Editing a minibinder against a glycosyl transferase domain

The target is a glycosyl transferase family 28 C-terminal domain-containing protein from Pseudomonadota.

Target sequence: MIFVAVGTQFPFDRMIEIIDQWAFERGVSDVVAQVGPSNFKSRAIKTYAYIDPLEFASFQRQAALLIGHAGMGTIIGALEMAKPLVIMPRLARFGEHRNDHQLATTQRFSNKPGIYVAKDKAEMFDLLDRRDELTGSGRDVSATATPQLLQALKDFIAKN

Starting binder: MTRKEKAILAVAKGVSLYLKEMGEPLTEEVIKEAKEILLALLNGEDFPSNFDLDREEIEAYVQ

This is the structural model for those sequences.
Amino acid sequence: MIFVAVGTQFPFDRMIEIIDQWAFERGVSDVVAQVGPSNFKSRAIKTYAYIDPLEFASFQRQAALLIGHAGMGTIIGALEMAKPLVIMPRLARFGEHRNDHQLATTQRFSNKPGIYVAKDKAEMFDLLDRRDELTGSGRDVSATATPQLLQALKDFIAKN
Amino acid sequence: MTRKEKAILAVAKGVSLYLKEMGEPLTEEVIKEAKEILLALLNGEDFPSNFDLDREEIEAYVQ
Repeated sequence: MIFVAVGTQFPFDRMIEIIDQWAFERGVSDVVAQVGPSNFKSRAIKTYAYIDPLEFASFQRQAALLIGHAGMGTIIGALEMAKPLVIMPRLARFGEHRNDHQLATTQRFSNKPGIYVAKDKAEMFDLLDRRDELTGSGRDVSATATPQLLQALKDFIAKN
Repeated sequence: MTRKEKAILAVAKGVSLYLKEMGEPLTEEVIKEAKEILLALLNGEDFPSNFDLDREEIEAYVQ
């Protein structure tokens, strides 16, 4: 099963359409996508505007492959579950984001084990055609939290 | 772990990853913004996007 998520704030129809086209052309039927506030009508993939957190976590656990935009929450989730993740950056020129920040994110994560970058349709199709070769990182993301920030948040909640 | 402890960890990880990716320092302003995200998550309030965190992934993590 492939699980796709783009968040609930902004649609990412350029990516969703590419994945739907791929699933249609390859006869793949086990793609589930959280597409946000989108009017996109899929041909092959199952779409949801919103997924309840328990069901969202269940889809992530069931998935053999995760696909998402280049957001930090998406990347953390994939690293924690040691699942392969394909990311596509939102681009300002398509009105997908207010700037090209996610493009920088993809460049920084392009060398991370378990993270794969697709900048366009051709790259997405190539990665998805080779999906059985993609592997997760196995890294423990908890080791990346800065102790100072972690302690500040703990102290803040303890005060309340 | 409790829901509060999971939420603290999720926000700390997300903000820390953002700062590392952006090459930005941990400042008092960043800590203030992280506290706002943490309260929004725990209280079910509007979820700020200051660090490009995905609400669905963070909420799923705290289950």

Every structure and outcome here is computed, and none has been measured.

Does Lys13Arg make the binder grip more tightly than the starting design, the current lead? No, predicted binding is weaker. Arginine keeps the first helix's salt bridge to the target's Glu80 and reaches its Ala145, but the binder's distant Glu56 loses its hold on target Gly7 and its hydrogen bond to Thr8. Keeping the charge is apparently not enough.

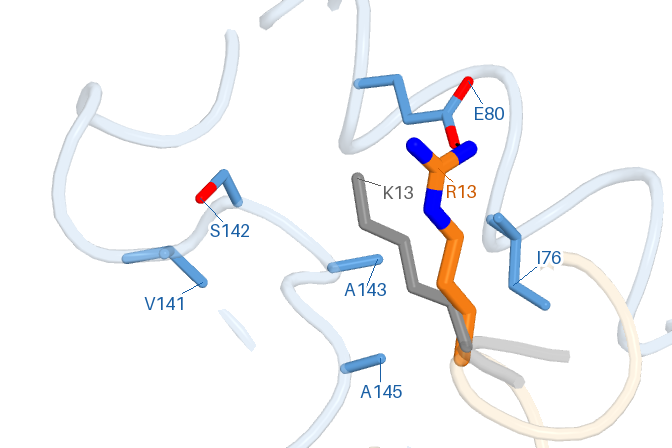
Lys13Arg near target Glu80 and Ala145, with the old side chain gray, the new one orange and target residues blue. Here and below, any dashes link polar atoms that lie close in one sampled model; only those that persist from model to model count as bonds in the text.

Is the binder improved by Lys4Arg+Leu53His? It appears not; predicted binding worsens. Position 4 only grazes target Ile157 either way. In the loop, histidine gives up leucine's greasy contact with target Met72 and turns to Phe10, His69, Arg90, Glu96 and His97, while the binder's Lys13 loses its salt bridge. The new contacts may not repay those losses.

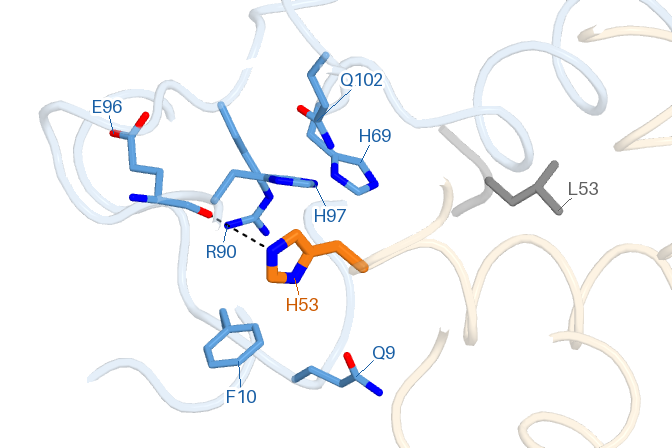
Leu53His near target Phe10, His69 and His97, with the old binder laid onto the new pose.

How should we rate Leu17Val+Leu26Phe for affinity: positive, negative or null? Negative, the prediction says. Leu17, on the first helix, rests against target Met72, Ile76 and Phe109, and the shorter valine reaches only Ile76. Phenylalanine in the following loop keeps leucine's partners, target Gln148 and Leu149. The lost reach is a likely cause, though the edits are not separated.

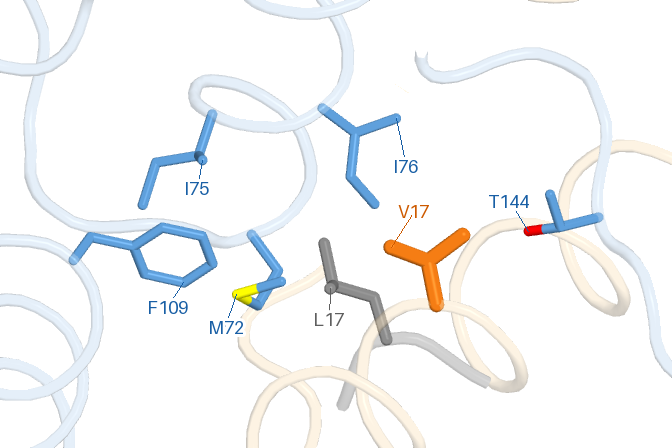
Leu17Val among target Met72, Ile76 and Phe109.

Does the Asp54Leu variant bind more tightly than the current lead? No, it is predicted to be far weaker and cannot be placed reliably on the target. The loop's aspartate hydrogen-bonds to target His69 and Thr74. Leucine's side chain can make neither bond, which suggests that this is a polar anchor.

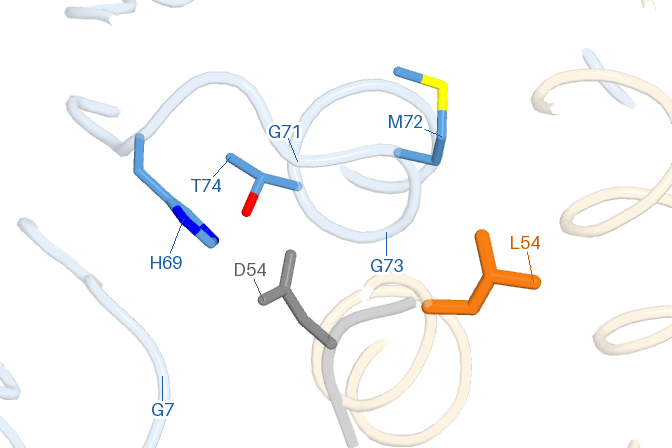
Asp54Leu near target His69 and Thr74, with the variant laid onto the earlier pose.

Does Pro48Tyr+Leu53Tyr improve the binder? It appears so in the model. Where proline had no lasting contact, Tyr48 lies against target Arg98, and Tyr53 trades target Met72 for Gly73 and Ile76. The binder's Tyr18 and Asn50 also gain hydrogen bonds to target His101. The broad rings may help seat the loop, and the pair enters the current lead together.

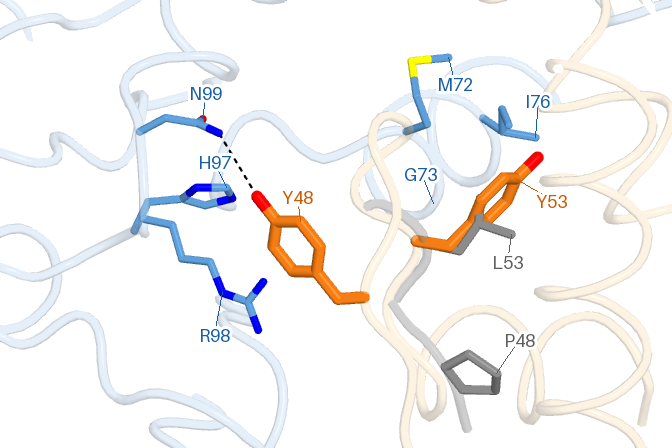
Pro48Tyr+Leu53Tyr with target Met72, Gly73, Ile76 and Arg98.

Is Leu17Asn positive, negative or null for affinity? Most likely negative, as computed. Asparagine hydrogen-bonds to target Glu80 but abandons Met72 and Phe109, and the binder's Tyr18 lets go of target His101. A small amide seems a poor substitute for leucine on this hydrophobic patch.

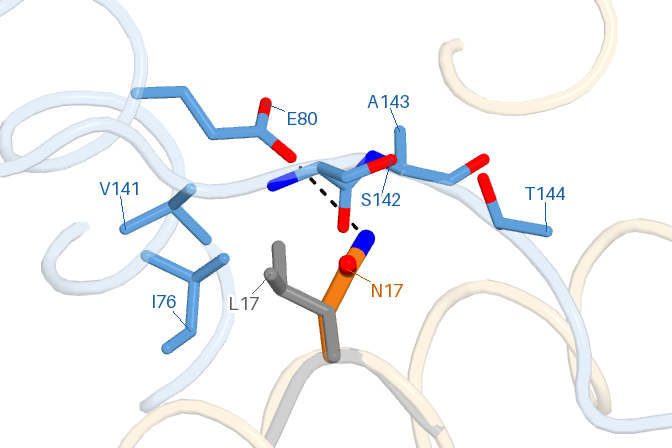
Leu17Asn near target Ile76, Glu80 and Ala143, with the old binder laid onto the new pose.

Does Asn50Lys tighten binding over the current lead? Yes, tighter binding is predicted. This loop position keeps its backbone hydrogen bond to target His101 and now also rests against that residue, plausibly helped by lysine's long carbon chain. Nearby, the binder's Asp52 gains a hydrogen bond to target Gln102. We carry the edit forward.

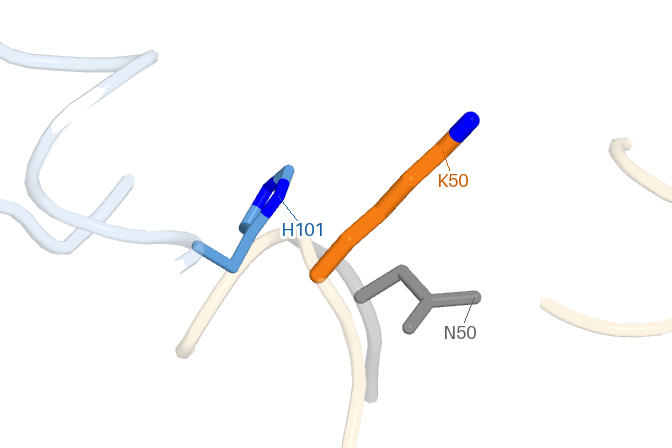
Asn50Lys beside target His101.

Is the binder better for Ser16Ile+Ala34Leu? It appears not; predicted binding is far worse, with no trustworthy placement. Ser16, on the first helix, hydrogen-bonds to target Thr146 and its backbone, which isoleucine's side chain cannot do. Ala34, on the second, only brushes target Leu149 and Leu153. Lost bonds or added bulk could be responsible.

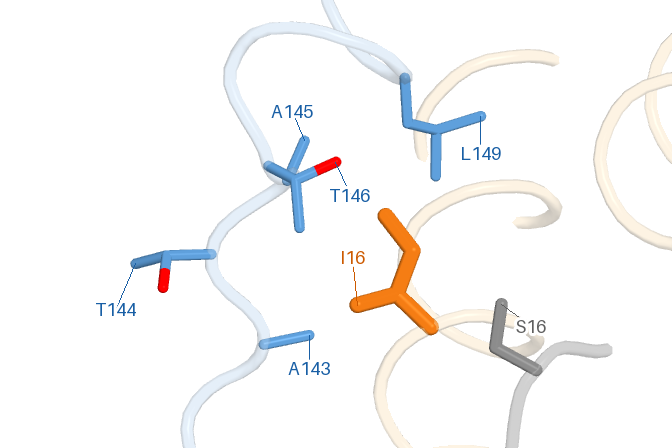
Ser16Ile near target Ala145 and Thr146.

What rating does Gly14Asp+Asp46Asn+Phe51Met earn for affinity? Strongly negative, by prediction. Asp14, on the first helix, brings a negative charge close to target Glu80, and the binder's Leu17 slips off target Met72 and Phe109. In the loop, Asn46 still touches target Gln9 but loses the hydrogen bond, while Met51 keeps phenylalanine's contacts with target Met72. Repulsion is one suspect among these changes.

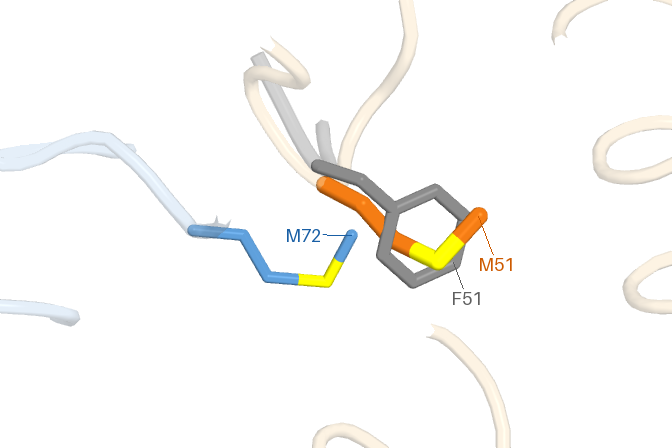
Phe51Met beside target Met72.

Does the Leu38Phe variant hold the target more tightly than the current lead? No, modelled binding is weaker. On the second helix, the ring keeps target Ile157 but exchanges Leu153 for Phe156, and the binder's Leu42 loses Ile157. Both side chains are hydrophobic, so shape probably matters here.

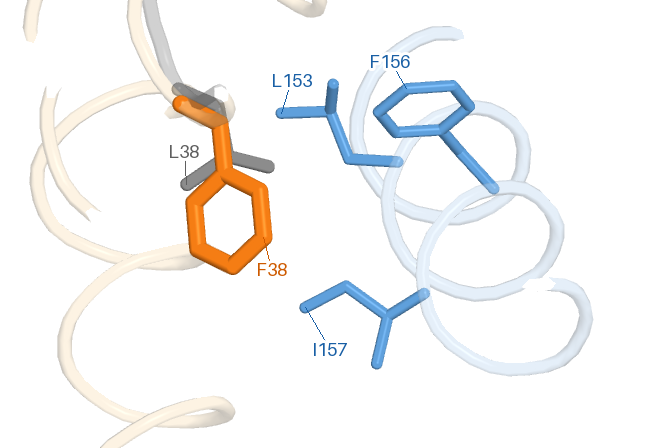
Leu38Phe against target Leu153, Phe156 and Ile157.

Does Gly14Asn improve the design? It appears not; computed binding falls sharply. Glycine sits lightly by target Met72 and Ile76, and asparagine adds no firm contact. As with aspartate, the binder's Leu17 leaves target Met72 and Phe109, and its Met22 leaves target Ala104. Since a neutral side chain does this too, crowding is a likelier explanation than charge alone.

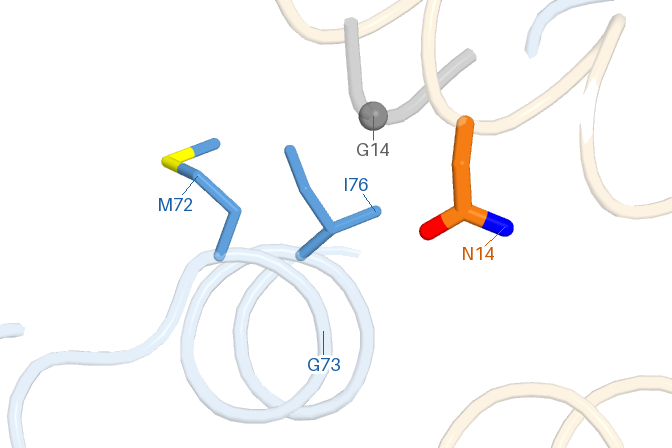
Gly14Asn near target Met72, Gly73 and Ile76.

How does Glu56Gln rate for affinity? Positive, the model suggests. On the third helix, glutamate touches only target Thr8. Glutamine adds Gln34, Tyr50 and Phe56, hydrogen-bonding to Gln34 and the backbone of Ile51. An uncharged amide can donate as well as accept hydrogen bonds, which may suit this site. The edit joins the current lead.

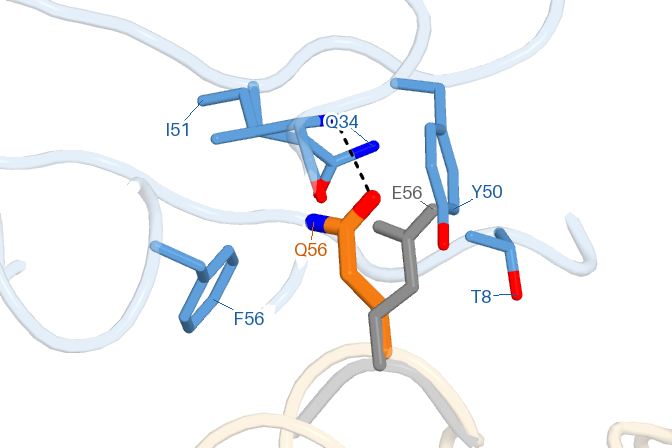
Glu56Gln among target Thr8, Gln34, Tyr50, Ile51 and Phe56.

Does Glu21Ser+Leu26Lys bind more tightly than the current lead? No, it is expected to bind far more weakly. Serine, late in the first helix, touches target Arg108 but loses glutamate's backbone hydrogen bond to it, the contact with Phe109 and the salt bridge to Lys112. Lys26 merely skims target Gln148 and Leu149, where leucine nestled. Either loss could matter.

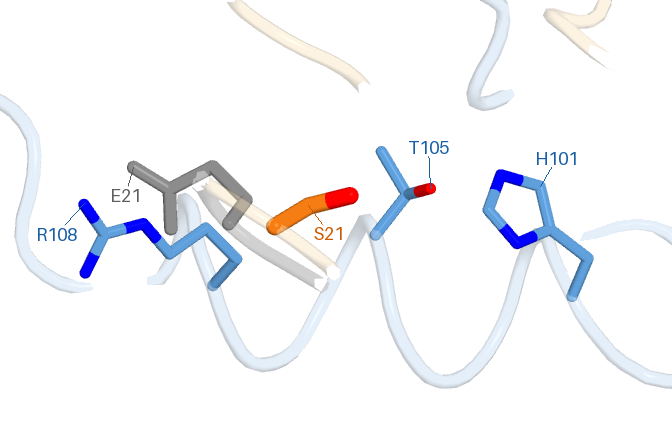
Glu21Ser near target Arg108, with the old binder laid onto the new pose.

Is the binder improved by Leu17Arg+Tyr18Arg+Glu57Asp? It appears not; the prediction is far worse and gives no dependable binding position. The arginines replace side chains covering target Met72, plausibly forcing charge onto a greasy surface. On the third helix, the shorter aspartate may miss Glu57's hydrogen bonds to target Thr74. We cannot apportion the blame.

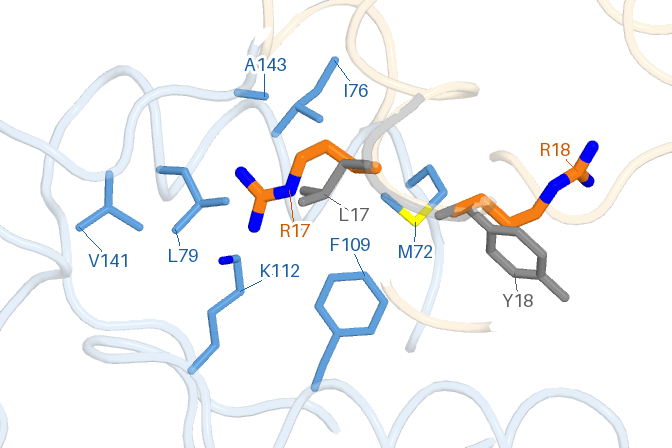
Leu17Arg+Tyr18Arg near target Met72, Phe109 and Lys112, with the variant laid onto the earlier pose.

Would you call Glu21Lys positive, negative or null for affinity? Null, most likely, since the prediction hardly moves, and the current lead stays. Lysine gives up the salt bridge to target Lys112 and the backbone bond to Arg108, yet lies against Phe109 and Lys112. The bridge looks dispensable, so the earlier setback may owe more to serine's shortness or to Leu26Lys.

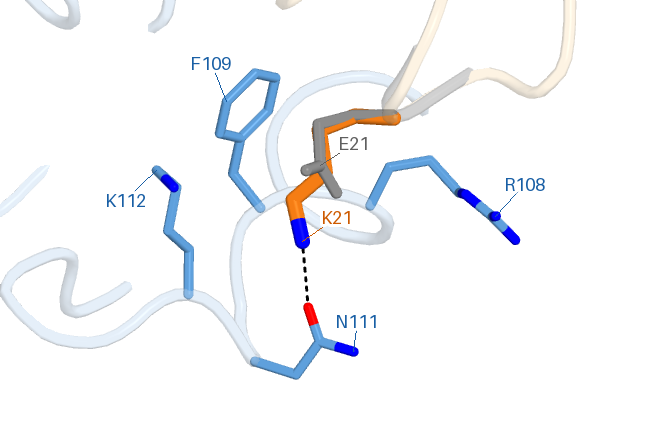
Glu21Lys near target Arg108, Phe109 and Lys112.

Does Leu17Phe give tighter binding than the current lead? No, predicted binding is much weaker. The ring keeps target Met72 and Phe109 and trades Lys112 and Ala143 for Ile76, Leu79 and Val141. Meanwhile, the binder's Tyr53 and Asp54 lose hydrogen bonds to target Gln9 and His69. Extra bulk may unseat the binder, though these contacts do not fully explain so large a drop.

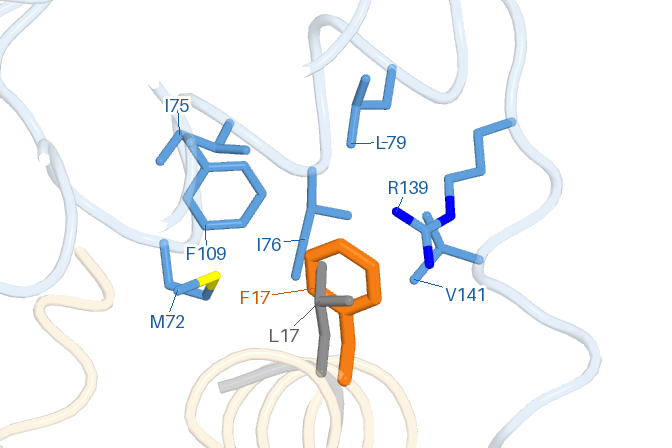
Leu17Phe among target Met72, Ile76, Leu79, Phe109 and Val141.

Does Ala10Tyr+Thr27Asp+Asp46Asn improve the binder? It appears so, by prediction, and all three edits are kept. On the first helix, alanine hardly reached target Ile76, whereas tyrosine lies against it and Gly73 and hydrogen-bonds to the Gly73 backbone. Loop position 27 stays clear of the target, and Asn46 preserves contacts with target Thr8 and Gln9. The binder's Asp54 switches a hydrogen bond from target His69 to Thr8, while its Lys50 and Tyr53 lose backbone bonds. Tyrosine offers the clearest new contacts, but no variant isolates it.

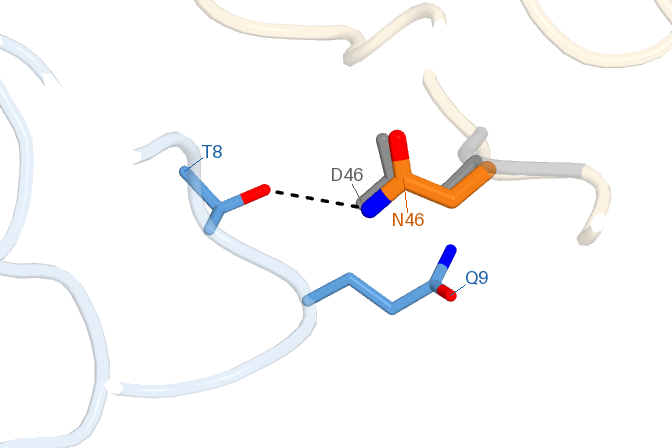
Asp46Asn beside target Thr8 and Gln9.

That step gives the best design overall, predicted to bind far better than the start, with a confidently modelled interface. It carries Ala10Tyr+Thr27Asp+Asp46Asn+Pro48Tyr+Asn50Lys+Leu53Tyr+Glu56Gln.

Final binder: MTRKEKAILYVAKGVSLYLKEMGEPLDEEVIKEAKEILLALLNGENFYSKFDYDRQEIEAYVQ

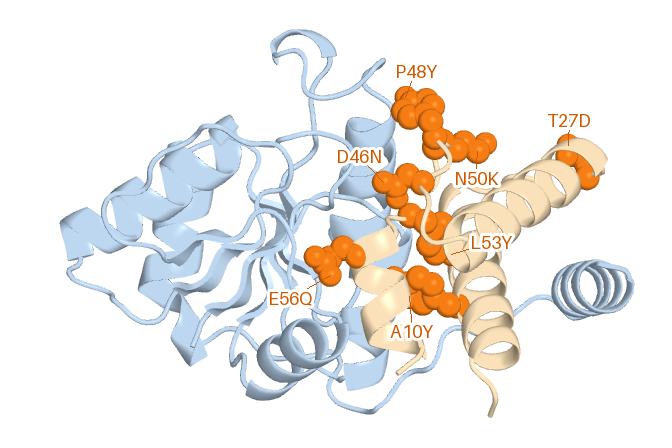
The whole final complex, with the target pale blue, the binder pale orange and side chains that differ from the start as orange spheres.

So what does this target want from a binder? The predictions favor well-fitted hydrophobic side chains: leucine at binder position 17 against target Met72, Ile76 and Phe109, and leucine at 38 against target Leu153 and Ile157. They favor glycine at binder position 14, aspartate at 54 to hydrogen-bond near target Thr8, glutamine at 56 toward target Gln34 and Ile51, and lysine at 13 and 50, by target Glu80 and His101 respectively. Binder position 21 accepts a long side chain of either charge.

With less certainty, because they changed only alongside other edits, the predictions favor tyrosines at binder positions 10, 48 and 53, and keeping the binder's Ser16, Tyr18, Leu26 and Glu57. They argue against filling the space at 14, making 17 smaller, larger or polar, putting a ring at 38, or replacing the polar anchor at 54 with a greasy side chain.